# Minibinder mutations against a Paenibacillus GerMN domain-containing protein

An arginine stood out in the binding site, carried on a loop that led through a leucine and a glycine into a helix. The target was a GerMN domain-containing protein from Paenibacillus, and its partner was a 94-residue minibinder. All structures were modelled and all binding effects predicted from them, with nothing measured.

Target sequence: MKRSFGYKHIVVGVAVALALTGCANAKTKTDPAPSGTTHGAKPNDGAPAAKQLTIKTYYADDNLDKLIEREATITFASDSDKYKAALNALKTSPDASLSSLSKGIDYRSAAFKDGQVVVDLAIAAEGRLGSPGEQLLVESIRKSLFQFAEVQSIDVLVEGKQTESLMGHVSLPHPIKRN

Starting binder: GKEYRVSFMLSKKGKIKDFSIRDKETKKPVLPDTPAKLSKDKKTLTIKADKDKALSILKKGDKFTRVIDGKEFIFTLEKIEDKGKNVLLKLKEN

Structure prediction before any mutation:
């Protein structure tokens, strides 16, 4: 008999710290620096402040008939990072009754240039979907990125290549146009 | 036997949704749009497929792996029940 519960302790480590050098100190003019302030600072010193934006996210209903819209706040370092952050928000449903279609997708990059977002993704074995799921996955990527008015088209690559489909069920245009 | 992968979601009531079989190496779908059911004890996966298509591709002993949270669950095709135009493929977890 046995069925030990594998609770992972996931704690920790929020080490955020960094930010910090400048930001924290800016607030005190009389600042007494902690020791070791030679700022030569390197790595920690250049981090820009994180940005936040409330966006729309999309998850499948229990029957896989349609996407249900939810709101989420994403955090990202620069404006160019917001597209990948928006796609990453699709990976975890905020509601137990809704399914993430992107749970097994690794969004490797999402670069914006001249009105187009080029998304490069990889698909884990456990993230492969059937026909209804693949259709909703493509739709969720469309809705997530086209909510940004500057985005006029999306090109989705699988490990750097244009493919006829993400998973073999639904034709994938190159690019996906806003319409 | 040959090796395949299967993926599916379960509804709140335990019904299979979004079922797919794919070739392990090419990752291309095999027998798309085939209904499937998971037994109550979750040890038997039954797939309903067109007889000619299924028998041209699958045979007893073929392995079908489902991955959940990094763990592999392997089903072996143990029984093929002829239903006329269709067959029921009975896969049992090892």
């Amino acid at each position: 008999m046995k069925r030990s519960f594998g609770y992972k302790h996931i704690v920790v480590g929020v080490a955020v710290a960094l930010a910090l050098t400048g930001c924290a100190n800016a607030k005190t003019k009389t600042d007494p620096a902690p020791s070791g302030t030679t700022h030569g600072a390197k790595p920690n010193d250049g981090a820009p402040a994180a940005k936040q934006l409330t966006i729309k996210t999309y998850y499948a209903d229990d029957n896989l008939d349609k996407l249900i819209e939810r709101e989420a706040t994403i955090t990202f370092a620069s404006d160019s990072d917001k597209y990948k952050a928006a796609l990453n928000a699709l990976k975890t449903s905020p509601d137990a009754s809704l399914s993430s279609l992107s749970k097994g997708i690794d969004y490797r990059s999402a670069a914006f240039k001249d009105g187009q977002v080029v998304v490069d993704l990889a698909i884990a074995a456990e993230g492969r979907l059937g026909s209804p799921g693949e259709q909703l996955l493509v739709e969720s990527i469309r809705k997530s990125l086209f909510q940004f008015a500057e985005v006029q088209s999306i090109d989705v690559l699988v490990e750097g290549k244009q493919t006829e489909s993400l998973m073999g069920h639904v034709s994938l245009p190159h690019p996906i146009k806003r319409n | 036997g040959k090796e395949y992968r299967v993926s599916f979601m379960l509804s709140k009531k335990g019904k299979i949704k979004d079922f797919s079989i794919r070739d392990k190496e090419t990752k291309k779908p095999v027998l798309p749009d085939t209904p499937a059911k998971l037994s109550k004890d979750k040890k038997t996966l039954t797939i309903k497929a067109d007889k000619d298509k299924a028998l041209s591709i699958l045979k007893k002993g073929d392995k079908f792996t489902r991955v959940i949270d990094g763990k592999e669950f392997i089903f072996t095709l143990e029984k093929i029940e002829d239903k006329g135009k269709n067959v029921l493929l009975k896969l049992k977890e090892n």

In the starting model, the binder's second strand lay against target residues Arg128 to Gly130. Its first strand and the following loop met the target's Asp62 and Leu64, while other loops reached the target's Glu126, Gly168 and His169. Each round was built on and compared with the parent sequence, the best design up to that point.

## Round 1: Ser11→Asn

Ser11, in the loop after the binder's first strand, only grazed the target's Asp62. The binder bearing Ser11→Asn was predicted to outperform the parent sequence, and the mutation was kept. Asn11 rested against target Asp62 and hydrogen-bonded to target Asn63, which also gained a contact with binder Lys17. The longer amide probably spanned a gap that serine could not.

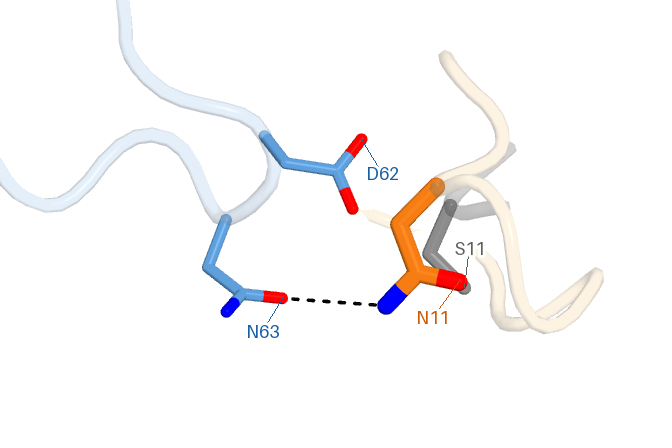
Ser11→Asn beside target Asp62 and Asn63, with the old side chain gray, the new one orange and target residues blue. The close-ups each come from a single predicted structure, whose polar contacts are dashed; the text follows the consensus of the predictions, so the two can differ.

## Round 2: Arg22→Phe

Arg22, on the binder's second strand, hydrogen-bonded to the backbone of target Ala125 and lay against the similarly charged target Arg128. Against the parent sequence, Arg22→Phe was computed to bind more strongly and was carried forward.

Phe22 packed against target Arg128 and Met167. Binder Ser20 gained a hydrogen bond to target His169, although binder Asp18 lost touch with target Leu129. Replacing charge repulsion with an aromatic surface likely outweighed the lost contacts.

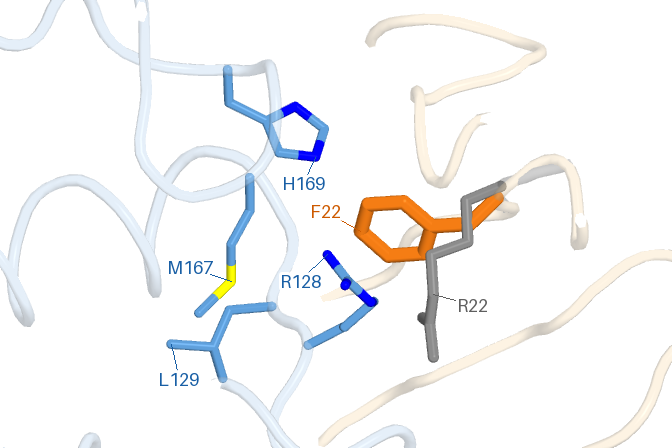
Arg22→Phe with target Arg128, Leu129, Met167 and His169, the old binder overlaid on the new pose.

## Round 3: Asp18→Glu and Asp69→Asn

Asp18, on the binder's second strand, touched target Leu64 and Gly130 and hydrogen-bonded to the target backbone at Gly130 and Gly133. Asp69, in a binder loop, brushed target Lys103 and Glu126. With Asp18→Glu and Asp69→Asn, predicted binding weakened sharply. The binder sat differently, and neither new residue held a steady contact. Both mutations were chemically conservative, but their effects could not be separated.

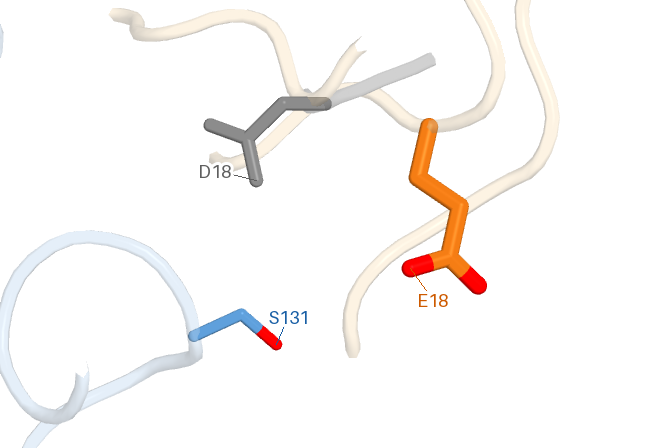
Asp18→Glu near target Ser131, the old binder overlaid on the new pose.

## Round 4: Pro29→Leu

Pro29, in a binder loop, rested on the target's Gly168 and His169. Pro29→Leu was a large predicted regression from the parent sequence. The variant could not be placed reliably on the target. Proline's compact ring may have both shaped its own loop and fitted closely against the target's glycine.

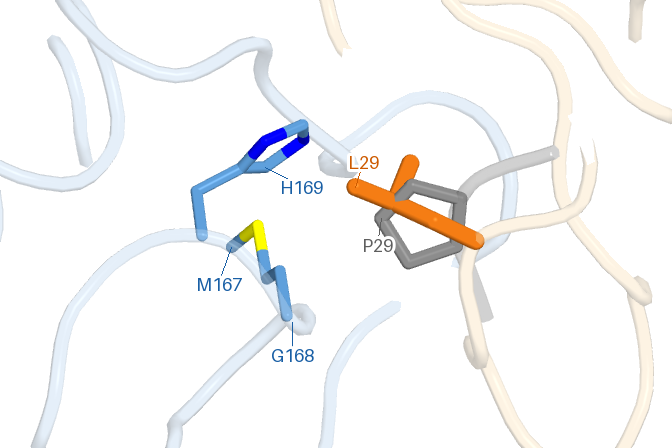
Pro29→Leu with target Met167, Gly168 and His169, the variant superimposed on the earlier pose.

## Round 5: Asp69→Phe

The binder's loop residue Asp69 made only glancing contact with target Lys103 and Glu126. The binder bearing Asp69→Phe was predicted to underperform the parent sequence by a wide margin. No dependable binding arrangement emerged, perhaps because a bulky nonpolar ring suited neither the loop nor its charged neighbours.

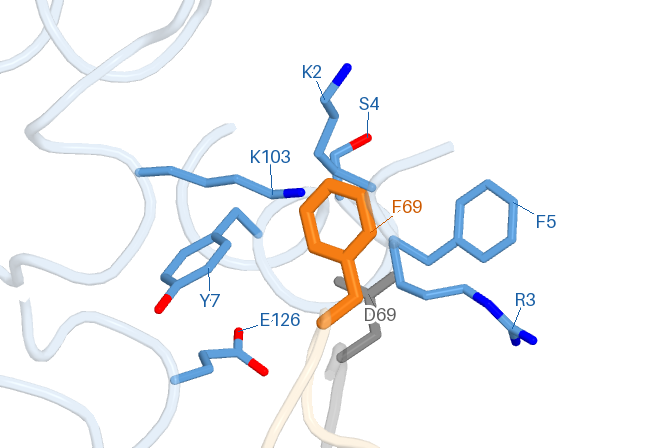
Asp69→Phe with target Lys103, Glu126 and N-terminal residues including Phe5, the variant superimposed on the earlier pose.

## Round 6: Phe19→Trp and Lys71→Met

Phe19, on the binder's second strand, skimmed target Gly130, and Lys71, on its sixth, had no lasting target contact. Against the parent sequence, Phe19→Trp with Lys71→Met was computed to be about equivalent, and neither was kept. Trp19 stayed marginal and Met71 unengaged. Binder Lys17 gained contacts with target Asp62, including a salt bridge, without evident net benefit.

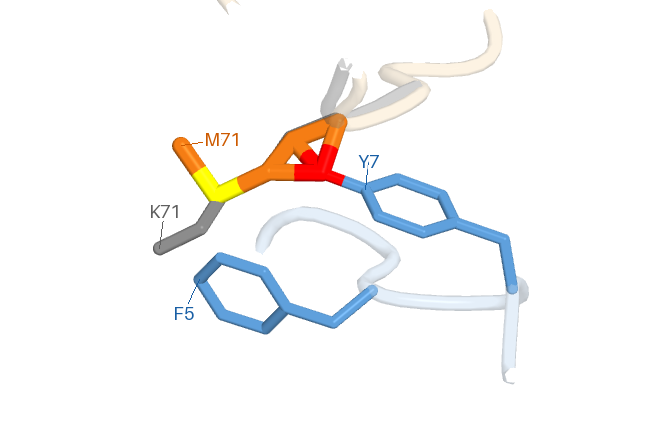
Lys71→Met near target Phe5 and Tyr7, the old binder overlaid on the new pose.

## Round 7: Lys12→Ala and Asp69→Thr

Lys12, in a binder loop, lay along target Asp62 and Ser97, its backbone hydrogen-bonded to that aspartate. Binder Asp69 lightly touched target Lys103 and Glu126. With Lys12→Ala and Asp69→Thr, modelled binding weakened. Ala12 kept the backbone bond but lost the packing, and Thr69 grazed only Glu126. Either the shortened side chain or the missing negative charge could have been responsible.

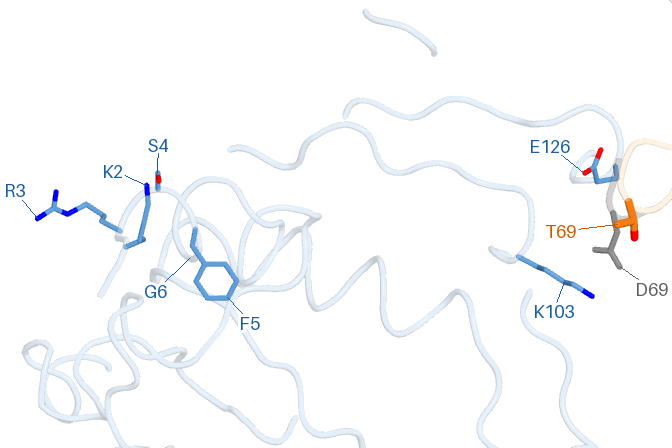
Asp69→Thr with target Lys103, Glu126 and Lys2 through Gly6.

## Round 8: Pro29→Arg

The binder's loop residue Pro29 sat against target Gly168 and His169. Pro29→Arg marked a steep predicted decline from the parent sequence. Modelling gave no trustworthy complex. Since nonpolar and charged replacements fared alike, proline's shape or rigidity probably mattered more than polarity.

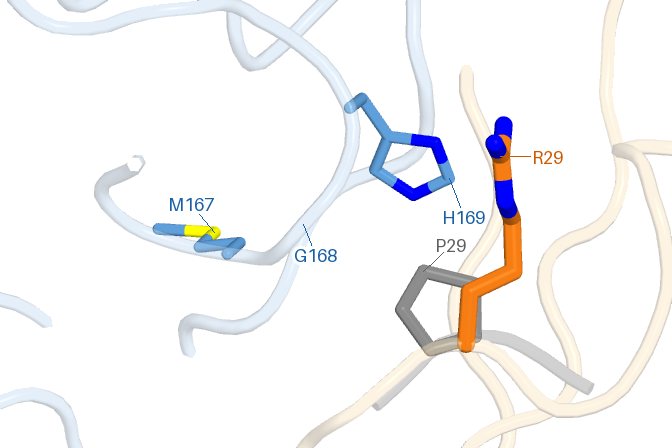
Pro29→Arg with target Met167, Gly168 and His169, the variant superimposed on the earlier pose.

## Round 9: Asp18→Phe

Binder Asp18 hydrogen-bonded to the target backbone at Gly130 and Gly133, where the loop became a helix. The binder bearing Asp18→Phe fell far short of the parent sequence in the predictions. It adopted another orientation, with Phe18 making no stable contact. A phenyl ring could not replace those hydrogen bonds and was probably too large for the space.

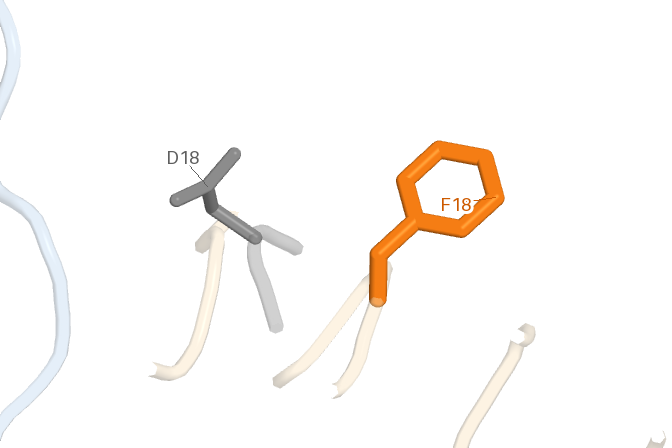
Asp18→Phe, the old binder overlaid on the new pose, with no target residue near enough to draw.

## Round 10: Met9→Leu and Asp18→His

Met9, on the binder's first strand, leaned on target Leu64, as did binder Asp18 alongside its bonds to the target backbone. Against the parent sequence, Met9→Leu with Asp18→His was computed to be far weaker. The binder shifted, and neither new residue engaged the target steadily. Loss of the aspartate was a plausible cause, though this pair did not isolate it.

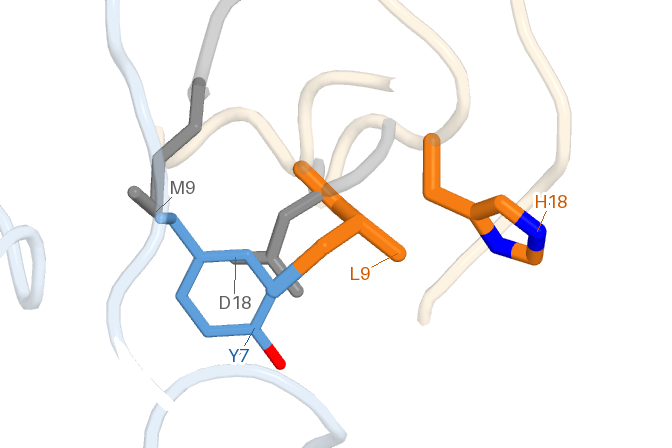
Asp18→His and Met9→Leu with target Tyr7, the old binder overlaid on the new pose.

## Round 11: Lys17→Phe

Lys17, on the binder's second strand, lay against target Asn63. With Lys17→Phe, expected binding dropped greatly. Phe17 still touched Asn63, and binder Phe22 gained contact with target His169, so the contacts did not explain the result. A positive charge near target Asp62 may have been useful.

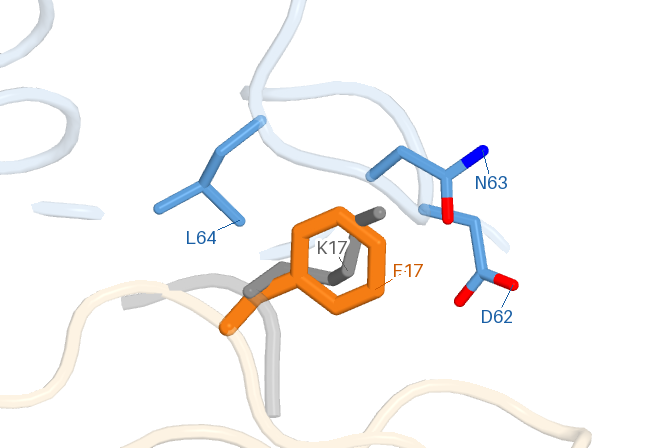
Lys17→Phe beside target Asp62, Asn63 and Leu64.

## Round 12: Lys12→Leu

The binder's loop residue Lys12 contacted target Asp62 and Ser97 and bonded to the former through its backbone. Lys12→Leu was a major computed setback from the parent sequence. The binder docked differently, leaving Leu12 without a steady partner. A branched, uncharged side chain seemingly suited this polar, acidic patch less than flexible lysine did.

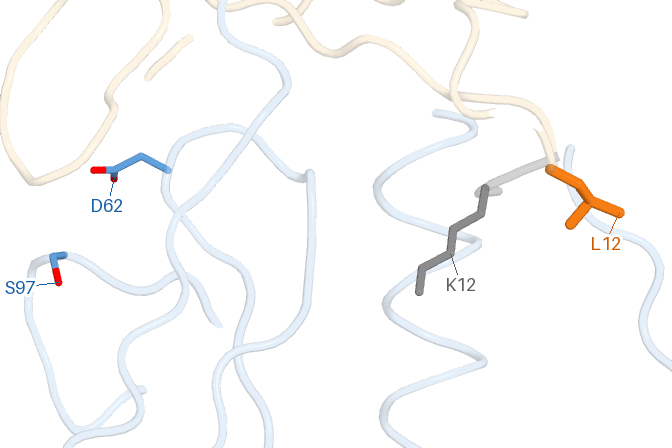
Lys12→Leu with target Asp62 and Ser97.

## Round 13: Arg5→Leu and Lys27→Gln

Arg5, on the binder's first strand, touched target Ala125, and Lys27, in a binder loop, lay against target Arg128. The binder bearing Arg5→Leu and Lys27→Gln was predicted to outperform the parent sequence and replaced it.

Leu5 retained the Ala125 contact, while Gln27 packed against Arg128 and hydrogen-bonded to it through both side chain and backbone. Binder Phe22 also reached target His169. Both mutations removed positive charge near the target's arginine loop, and leucine plausibly matched the nonpolar alanine better, but neither could be credited alone.

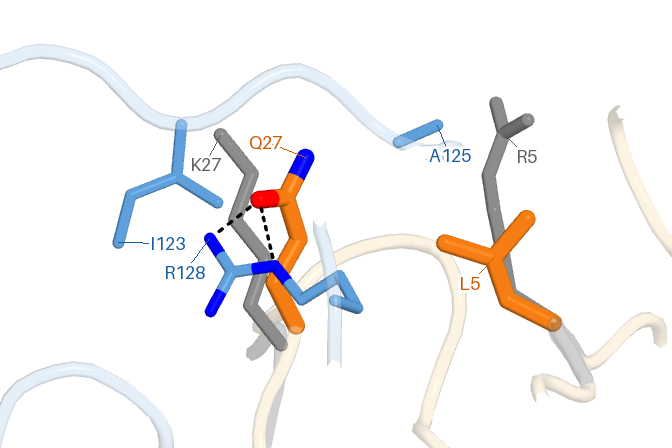
Lys27→Gln and Arg5→Leu with target Ile123, Ala125 and Arg128.

## Round 14: Asp18→His

In the new parent sequence, Asp18 still touched target Leu64 and bonded to the backbone of target Gly130 and Gly133. Against that parent, Asp18→His was predicted to bind far more weakly. No reliable placement was found. Histidine was therefore damaging without the Met9 mutation of round 10, probably because its larger, mostly neutral ring could not mimic a carboxylate.

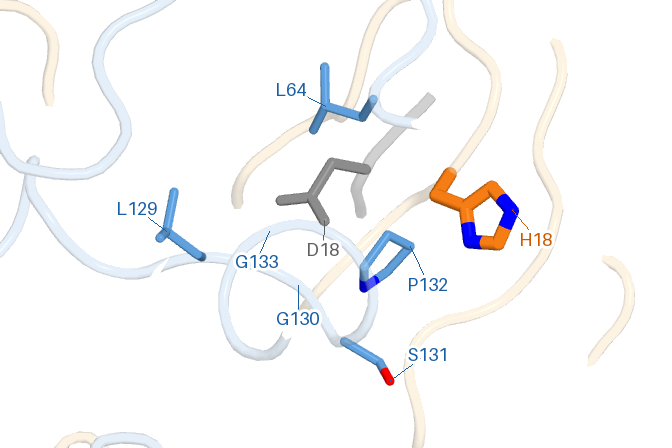
Asp18→His with target Leu64 and Leu129 through Gly133, the variant superimposed on the earlier pose.

## Round 15: Phe19→Arg

Phe19, on the binder's second strand, had only slight contact with target Gly130. With Phe19→Arg, modelled binding weakened severely.

Arg19 was just as peripheral. Binder Pro29 lost contact with target Met167, and binder Asp69 lost the salt bridge it made to target Lys103 in this parent, although binder Lys17 gained one to target Asp62. Since tryptophan had been tolerated in round 6, an aromatic residue here may have supported the binder's own fold.

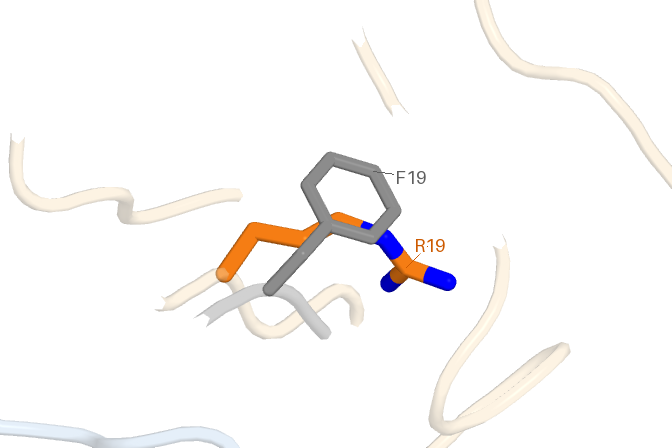
Phe19→Arg, with no target residue close enough to show.

## Round 16: Met9→Leu and Val67→Arg

Binder Met9 rested on target Leu64, and Val67, on the binder's fifth strand, on target Glu126. Met9→Leu with Val67→Arg was a predicted regression from the parent sequence.

Leu9 preserved its contact, but Arg67 merely brushed target Ala125 and Glu126. Binder Asp69 lost both its backbone bond to Glu126 and its closeness to that like charge, and binder Phe22 parted from target His169. These changes pointed toward the arginine, though Leu9 could not be cleared.

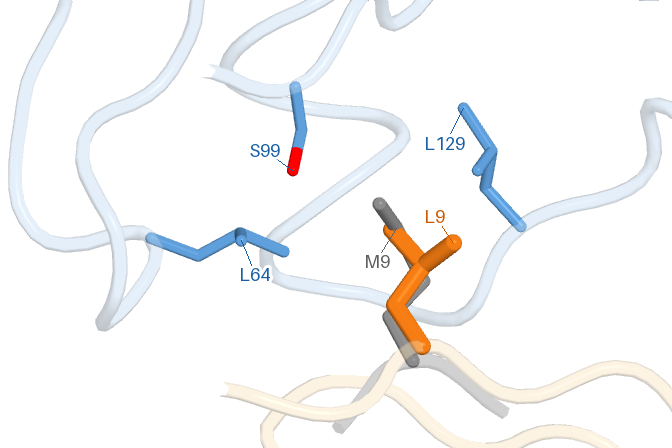
Met9→Leu with target Leu64, Ser99 and Leu129.

## Round 17: Ile68→Asn

Ile68, on the binder's fifth strand, scarcely reached target Glu126. The binder bearing Ile68→Asn was predicted to perform much like the parent sequence, which was retained. Asn68 grazed target Gly6, His9 and Glu126, while binder Ser7 lost a hydrogen bond to the backbone of target Arg128. The side chain at position 68 apparently contributed little to the interface.

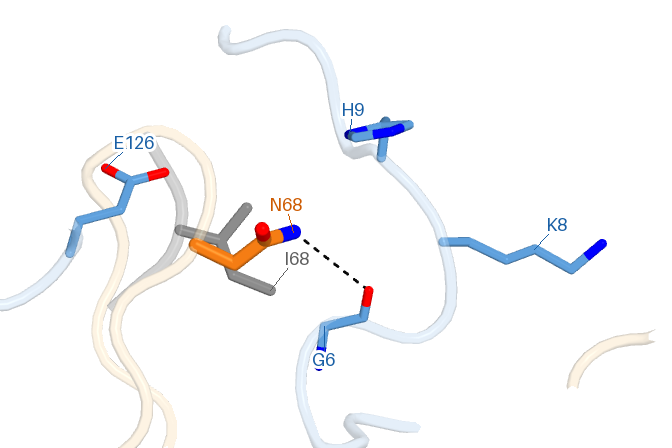
Ile68→Asn with target Gly6, Lys8, His9 and Glu126, the old binder overlaid on the new pose.

## Round 18: Asp18→Ala

Binder Asp18 sat against target Leu64 and Gly130, bonded to the backbone of target Gly130 and Gly133. Against the parent sequence, Asp18→Ala was computed to be much weaker. The modelled complex was too uncertain to interpret. Because alanine added no bulk, crowding alone seemed unlikely to explain the losses here, and a precisely placed carboxylate was the likelier requirement.

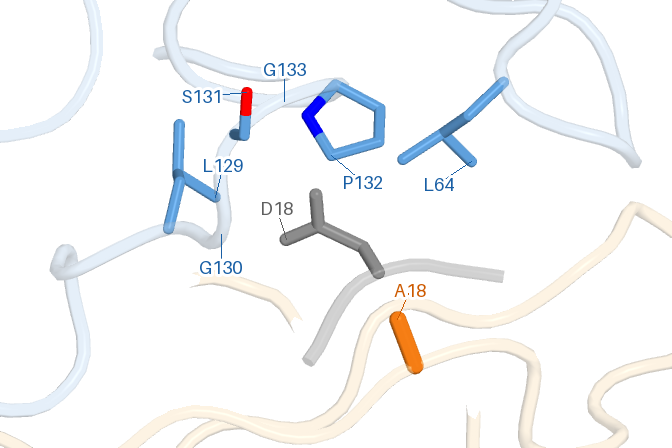
Asp18→Ala with target Leu64 and Leu129 through Gly133, the variant superimposed on the earlier pose.

## The resulting design and what the predictions favored

The best design came from round 13. It carried Arg5→Leu, Ser11→Asn, Arg22→Phe and Lys27→Gln, and was predicted to bind far better than the start, in a confidently modelled complex.

Final binder: GKEYLVSFMLNKKGKIKDFSIFDKETQKPVLPDTPAKLSKDKKTLTIKADKDKALSILKKGDKFTRVIDGKEFIFTLEKIEDKGKNVLLKLKEN

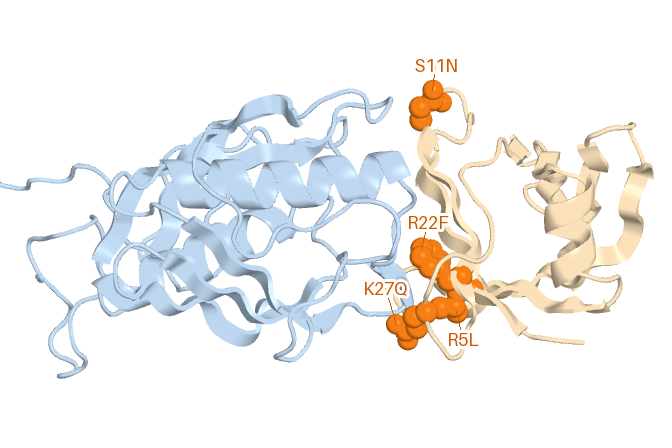
The whole final complex, with the target pale blue, the binder pale orange and side chains that differ from the start as orange spheres.

Above all, the predictions favored aspartate at binder position 18, facing the target backbone at Gly130 and Gly133. The start of a helix exposes amide groups that suit a short, negatively charged side chain. Alanine, histidine and phenylalanine all fared far worse, as did glutamate in a paired mutation.

Around target Arg128, they favored uncharged binder residues: an aromatic ring at 22 and, tested together, a hydrogen-bonding amide at 27 and leucine at 5. Along target Asp62 to Leu64, they preferred the binder's Asn11, Lys12 and Lys17, with Met9 supplying nonpolar contact. Binder Pro29 covered target Met167 to His169, helped by Ser20 and Phe22. Binder Val67, Asp69 and Gly70 met target Glu126, with Asp69 also pairing with target Lys103.

The predictions argued against positive charge beside the target's arginine, against large nonpolar replacements at binder positions 12, 17 and 69, and against giving up the proline at 29 or the aromatic ring at 19. Binder positions 68 and 71 tolerated the mutations tried, but positions 19 and 69 showed that slight contact with the target did not make a residue safe to change.